The target is a DUF5615 domain-containing protein from Thermus, possibly a single domain of the full protein. The site combines a strand near its C-terminus, the terminal phenylalanine and a largely hydrophobic helix face, with charged loops at the edges.

Target sequence: MRLLLDENVERALFLGLKRRHPGLDVVRVVDVGLGGRSDAEVLEWAAREGRVLVSRDHATLSAEAARRIEEGRPMSGLILLRRGVGVGRILEDLELLLTAARPGELENAILYLPF

The binder is a nanobody (VHH), which starts as: EVQLVESGGGLVQPGGSLTLSCAASGSSFRIYQAAWYRQAPGKKRELVAGIFNNGYTIYADSVKGRFTISRDNAKNSVYLQMNSLRAEDTAVYYCAVSDESDPEDFHWGQGTLVTVSS

Predicted structure:
């Protein structure tokens, strides 16, 4: 699974993923030149790269992702992090997903963590 | 308003099987994402199995190969098939679901007790 972390995801989550999973392919929106881009642009880039997008931007991002799916434009997956939940709890569920998910199983999925 | 009803718990011998059900009632409620959690006495609640809106499933390592989560969207229901039950599976099982129209809005059932004992 290849991840793209949106601008609003805590740096602590990114560092925790890299520390606990040094072989994980994870990048941040700001580190790939997408800082300040629209949700549609970030989703398109993530889809072209085969990356699952992780974000705390629920309302506008989930609507854009749903529109993309309705228009028949695929995406590799969207993970939305529930408000008010700390990085540690999110890491637990995310790690389970990383170890359990097979290639393509999150295609066109919009899911919320924690479960 | 939404009401969640778990059922199917009970007393079962080791090696036995049970099917848990979680039915969501409400005229406009449609299950988006669902999970089963369990809590044994003196332990924290743990994720057992989850199912996404696209049908993708995940399982805790302790139940892989023995438990199967499924959903029936027409009946607005989620199921947990539990096979090869062990004493360590004894717990209160809770379903947790979110609504398609507001997936942030997370709902818990009241729980159903599963006891695995001879």
């Amino acid at each position: 699974m290849r991840l793209l972390l949106d601008e609003n995801v805590e740096r602590a989550l990114f560092l925790g993923l890299k520390r606990r999973h040094p072989g994980l392919d994870v990048v941040r929106v700001v580190d790939v030149g997408l800082g300040g881009r629209s949700d549609a642009e970030v989703l398109e880039w993530a889809a072209r790269e085969g990356r699952v997008l992780v974000s705390r931007d629920h309302a506008t991002l989930s609507a854009e992702a749903a529109r993309r799916i309705e228009e028949g434009r695929p995406m590799s997956g969207l993970i939305l992090l529930r408000r008010g939940v700390g990085v540690g709890r999110i890491l637990e569920d995310l790690e389970l997903l990383l170890t359990a998910a097979r290639p393509g199983e999150l295609e066109n999925a919009i899911l919320y963590l924690p479960f | 308003e939404v009401q969640l009803v778990e059922s199917g718990g009970g007393l079962v011998q080791p090696g036995g099987s049970l099917t848990l059900s979680c039915a969501a009632s409400g005229s406009s409620f449609r299950i988006y994402q669902a999970a089963w959690y369990r809590q044994a006495p003196g332990k924290k609640r743990e994720l057992v199995a989850g199912i996404f809106n696209n049908g993708y499933t995940i399982y805790a390592d302790s139940v892989k190969g023995r438990f199967t989560i499924s959903r029936d969207n027409a009946k607005n229901s989620v199921y947990l098939q539990m096979n090869s039950l062990r004493a360590e599976d004894t717990a209160v099982y809770y379903c947790a679901v979110s609504d398609e129209s507001d997936p942030e809005d997370f709902h818990w059932g009241q729980g159903t007790l599963v006891t695995v004992s001879s």

All structures and effects on binding are computed, and none is measured. Numbering runs sequentially along each chain and follows no antibody scheme. Every mutation is in the binder, and each mutant is made from and compared with the reference, the best design so far.

I58Y, in CDR2, is predicted to impair binding severely. In the reference, binder Ile58 rests against target Leu96, Ala100 and Phe115, but with tyrosine there is no reliable model of the complex. A longer, rigid side chain with a polar tip probably does not fit this hydrophobic patch. Isoleucine stays.

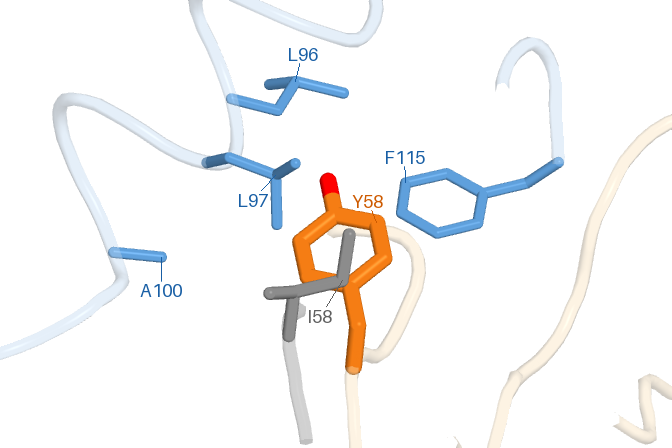
I58Y, with the old side chain in gray, the new one in orange and target Leu96, Leu97, Ala100 and Phe115 in blue. These views use one predicted model apiece and draw its polar contacts as dashes; the text goes by what most predictions agree on, which may be fewer bonds.

The CDR3 mutation P103F impairs predicted binding. Binder Pro103 lies against target Tyr112, and phenylalanine keeps that contact while reaching target Ser62, Ala66 and Ile110. Elsewhere, binder Gln33, Ile58 and Glu104 lose interactions with target Phe115, Leu96 and His58, respectively. The ring seems to gain its contacts at the expense of the wider interface, and is not kept.

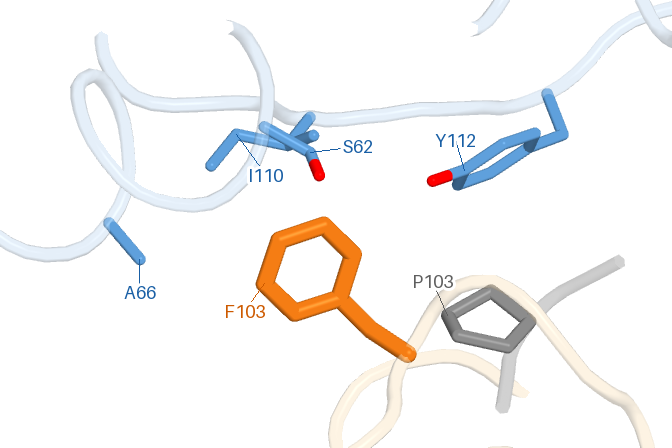
P103F beside target Ser62, Ala66, Ile110 and Tyr112.

For G50F, in CDR2, the prediction is a large impairment. Binder Gly50 only grazes target Phe115, and the mutant cannot be placed on the target with confidence. Having no side chain, glycine may leave the room that the target's terminal ring needs, so light contact need not mean spare space. The reference is unchanged.

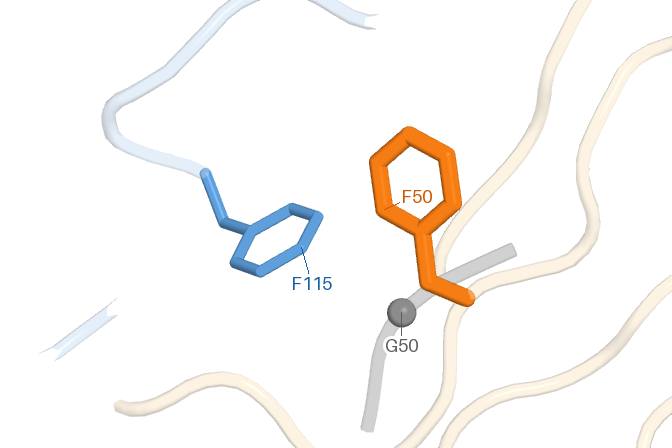
G50F next to target Phe115.

N54R, also in CDR2, leaves predicted binding about the same. Binder Asn54 hydrogen-bonds to the backbone of target Glu105. Arginine instead bonds to the backbone of target Gly104 and Glu107 and forms a salt bridge with Glu107. The pose shifts, bringing binder Ile31 against target Ala66, Ile69 and Ile110, while binder Tyr37 and Tyr56 lose hydrogen bonds. Gains and losses appear to cancel, and asparagine remains.

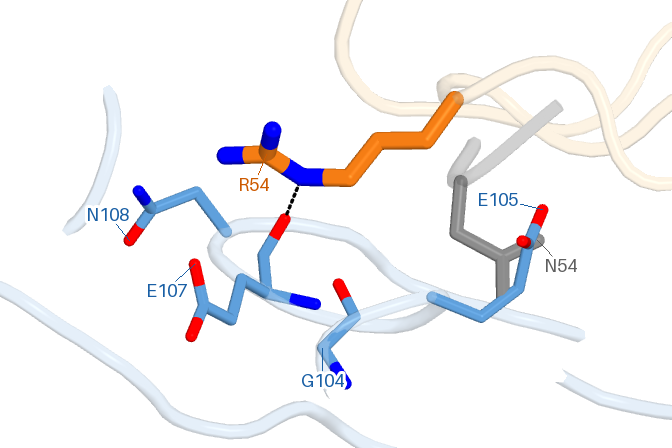
N54R with target Gly104, Glu105, Glu107 and Asn108, the old binder laid onto the new pose.

In CDR1, Q33W is predicted to impair binding greatly. Binder Gln33 hydrogen-bonds to the backbone of target Tyr112 and sits against target Tyr112 and Phe115. No trustworthy pose emerges with tryptophan, whose indole is probably too bulky to preserve this close polar approach. The mutant is dropped.

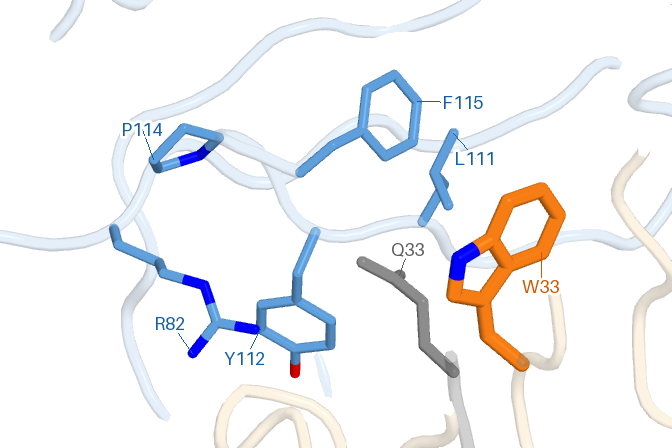
Q33W among target Arg82, Leu111, Tyr112, Pro114 and Phe115.

F52Y adds a hydroxyl in CDR2 and is predicted to impair binding. Binder Phe52 nestles among target Leu97, Leu106, Leu111 and Phe115. Tyrosine retains only Leu111 and Phe115 of these, and binder Gln33 loses its contact with target Phe115. A hydroxyl is costly to bury without a partner and may push the ring out of place. Phenylalanine is retained.

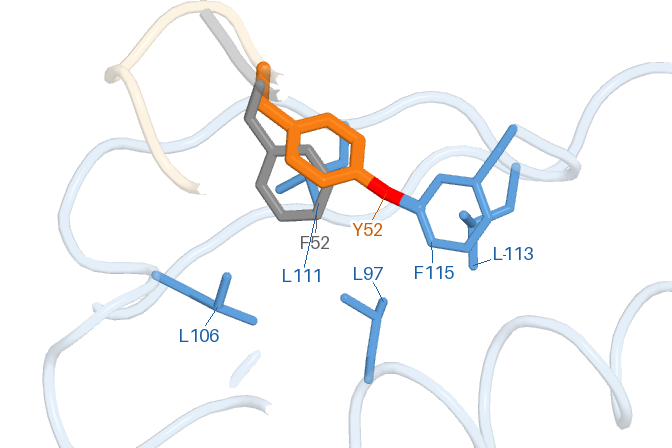
F52Y with target Leu97, Leu106, Leu111, Leu113 and Phe115.

Q33E, in CDR1, is predicted to improve binding. Glutamate is about the size of glutamine, and it keeps the interactions with target Tyr112 while adding a salt bridge to target Arg82. Other contacts rearrange: binder Phe52 gains target Leu113, for example, and binder Asn54 loses its hydrogen bond to target Glu105. A complementary charge without extra bulk is the likely benefit. This mutant becomes the reference.

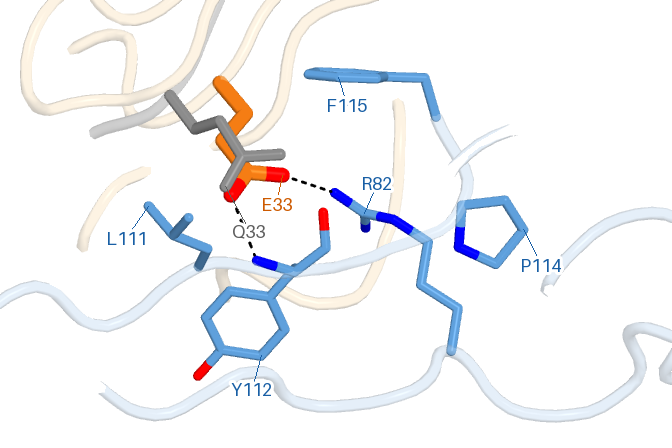
Q33E among target Arg82, Leu111, Tyr112, Pro114 and Phe115.

With P103E in CDR3, predicted binding is strongly impaired. In the current reference, binder Pro103 contacts target Tyr112, and its backbone hydrogen-bonds to target Arg82. The glutamate mutant has no dependable pose. Since phenylalanine also fares worse here, the loop may rely on proline's compact, constrained shape. Proline stays.

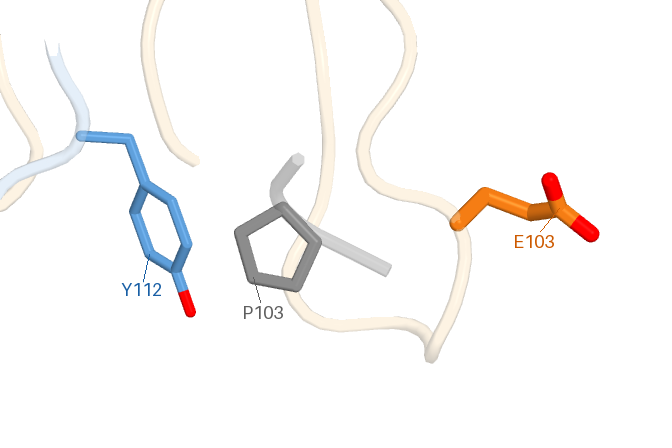
P103E near target Tyr112, the mutant laid onto the earlier design's pose.

The CDR2 mutation F52M is expected to impair binding severely. Binder Phe52 now lies against target Leu111, Leu113 and Phe115, whereas methionine leaves the binder's placement uncertain. Taken with F52Y, this suggests that the pocket prefers a flat, rigid, wholly nonpolar ring and that hydrophobicity alone is insufficient. The reference stands.

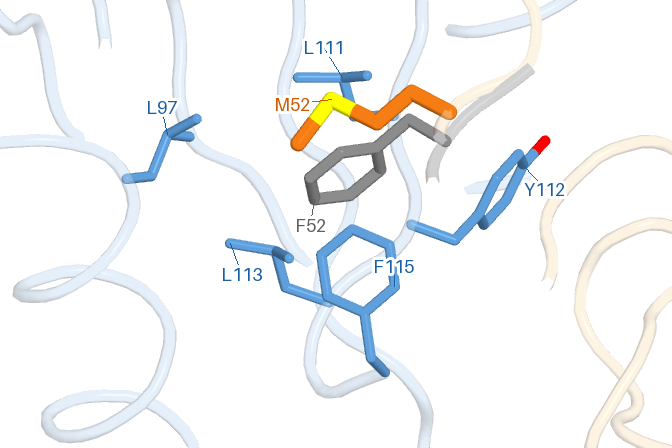
F52M with target Leu97, Leu111, Tyr112, Leu113 and Phe115.

Y59L, further along CDR2, makes no appreciable difference to predicted binding. Both tyrosine and leucine merely brush target Leu96, so this binder position seems to contribute little to the interface. The mutation is not carried forward.

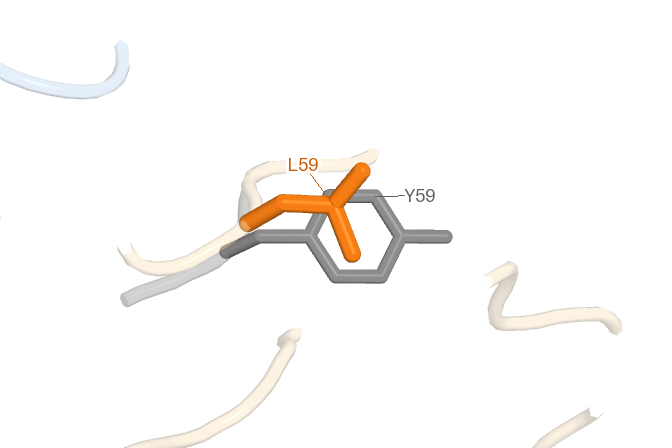
Y59L, with no target residue near enough to draw.

N54S shortens a CDR2 side chain, and predicted binding holds level. In this reference, binder Asn54 has only glancing contact with target Glu105, Ala109 and Leu111, and serine just reaches Ala109. With arginine also neutral, the position looks tolerant of quite different polar residues. Asparagine is kept.

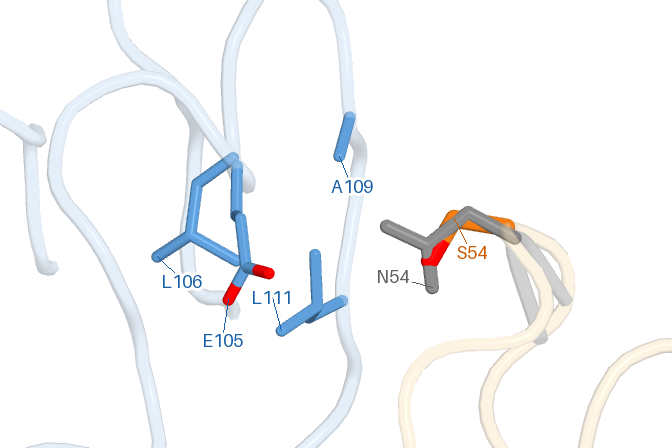
N54S beside target Glu105, Leu106, Ala109 and Leu111.

In CDR3, E104T is predicted to leave binding essentially unchanged. Binder Glu104 hydrogen-bonds to target His58 and makes both a salt bridge and a hydrogen bond with target Arg83. Threonine loses these, though it still touches His58 and keeps a backbone hydrogen bond to target Arg82. The lost polar interactions may barely repay the cost of taking glutamate out of water. The reference keeps glutamate.

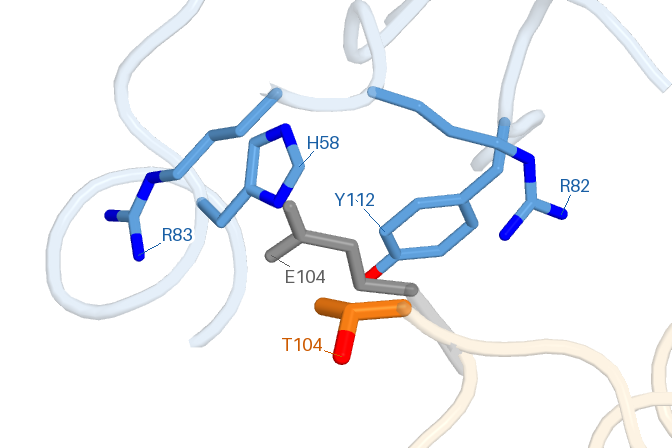
E104T with target His58, Arg82, Arg83 and Tyr112.

T57A trims a CDR2 side chain and improves predicted binding. Binder Thr57 scarcely reaches target Ala100, and alanine has no consistent contact with the target, so the contacts do not explain the result. An effect on the shape of the loop is possible. The mutation joins Q33E in the reference.

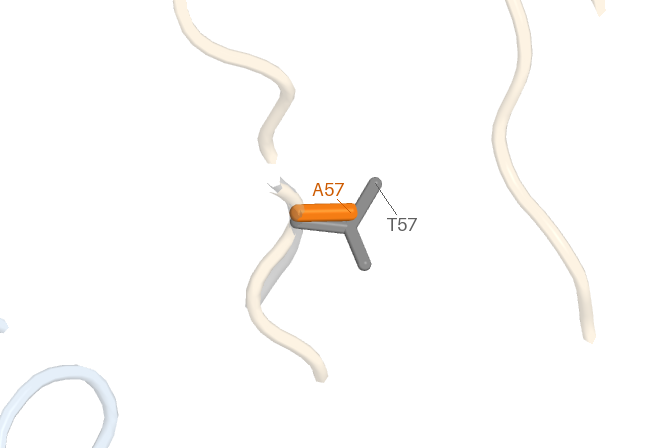
T57A, with no target residue close enough to be shown.

At the adjacent position, Y56L is predicted to improve binding. Binder Tyr56 contacts target Leu97, Ala100, Ala101 and Glu105 and hydrogen-bonds to the backbone of both alanines. Leucine keeps the hydrophobic contacts and gives up Glu105 and the hydrogen bonds. Meanwhile, binder Phe52 regains target Leu97, and binder Asn54 again bonds to the backbone of target Glu105. The smaller nonpolar side chain may let CDR2 settle better against the helix. This mutant is the new reference.

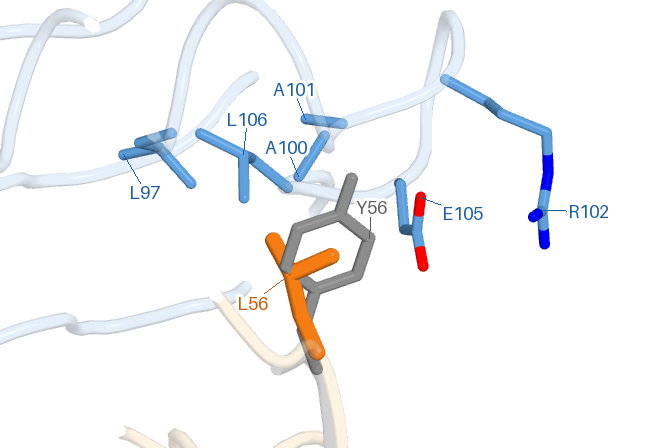
Y56L with target Leu97, Ala100, Ala101, Arg102, Glu105 and Leu106.

L56D, at the same position, sharply impairs predicted binding. Binder Leu56 covers target Leu97, Ala100 and Ala101, whereas aspartate puts a negative charge close to target Glu105. Repulsion and the loss of hydrophobic contact probably both contribute. Leucine remains.

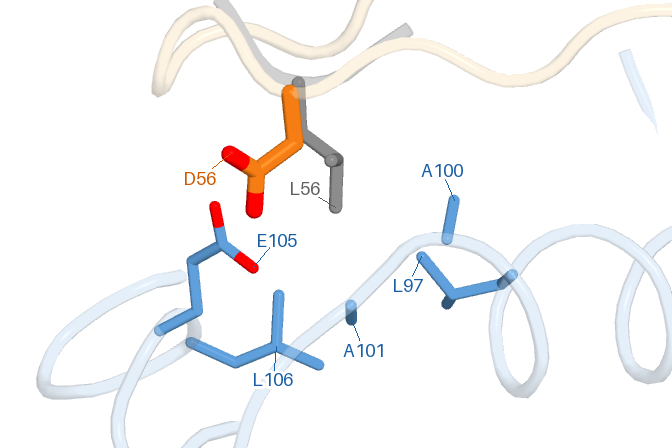
L56D beside target Leu97, Ala100, Ala101, Glu105 and Leu106.

For F106V, in CDR3, computed binding is about level with the reference. Binder Phe106 leans on target Arg82 and Phe115, while valine hardly reaches Arg82. The backbone of binder Glu104 loses its hydrogen bond to target Arg82, but binder Tyr37 gains one to target Arg89, which may compensate. Valine is not adopted.

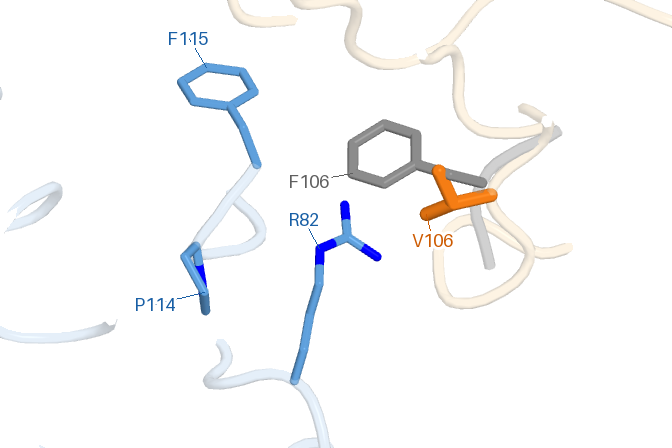
F106V near target Arg82, Pro114 and Phe115.

F106W enlarges the same side chain and is predicted neither to improve nor to impair binding. Tryptophan contacts target Arg82 and Phe115 as phenylalanine does, while binder Glu104 loses hydrogen bonds to target Arg82 and Arg83. The position appears to accept hydrophobic residues of varied size. Phenylalanine stays.

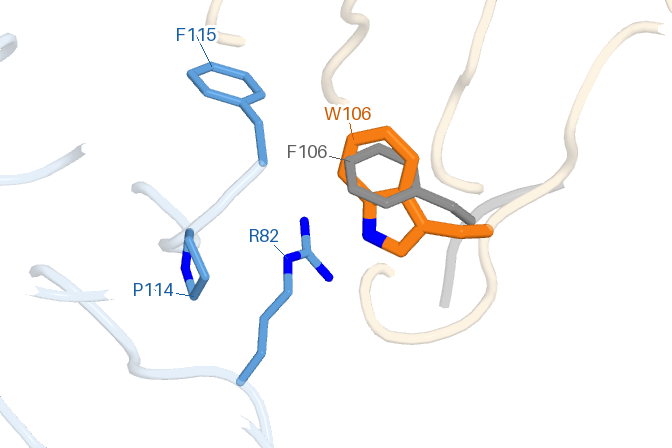
F106W near target Arg82, Pro114 and Phe115.

The best design overall carries Q33E, Y56L and T57A. It is predicted to bind far better than the starting design, and its interface is modelled with confidence.

Final sequence: EVQLVESGGGLVQPGGSLTLSCAASGSSFRIYEAAWYRQAPGKKRELVAGIFNNGLAIYADSVKGRFTISRDNAKNSVYLQMNSLRAEDTAVYYCAVSDESDPEDFHWGQGTLVTVSS

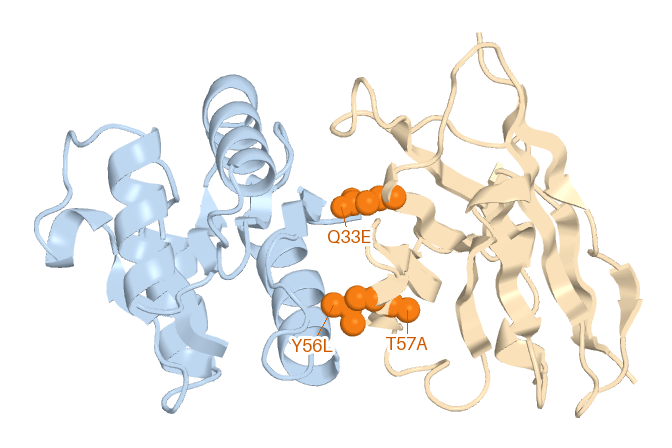
The whole final complex, with the target in pale blue, the binder in pale orange and the side chains changed by Q33E, Y56L and T57A as orange spheres.

Against this target, the predictions favor a binder that surrounds target Phe115 with closely fitting hydrophobic groups. Binder Ala35, Tyr37, Leu47, Phe52 and Ile58 supply these, although the first three are untested by mutation. Phenylalanine is preferred at binder position 52, isoleucine at 58 and glycine at 50. At position 56, leucine suits the nonpolar patch around target Leu97, Ala100 and Ala101.

Along the target's strand, binder Tyr32 and Glu33 make hydrogen bonds to the backbone. Position 33 does best with glutamate, which can pair with target Arg82, and position 103 with proline against target Tyr112. Alanine is favored at binder position 57 for reasons that remain unclear, while positions 54, 59, 104 and 106 tolerate the replacements tried.

The predictions argue against large aromatic residues at binder positions 33, 50 and 58, a hydroxyl or a flexible chain at 52, replacement of the proline at 103, and a negative charge at 56, beside target Glu105.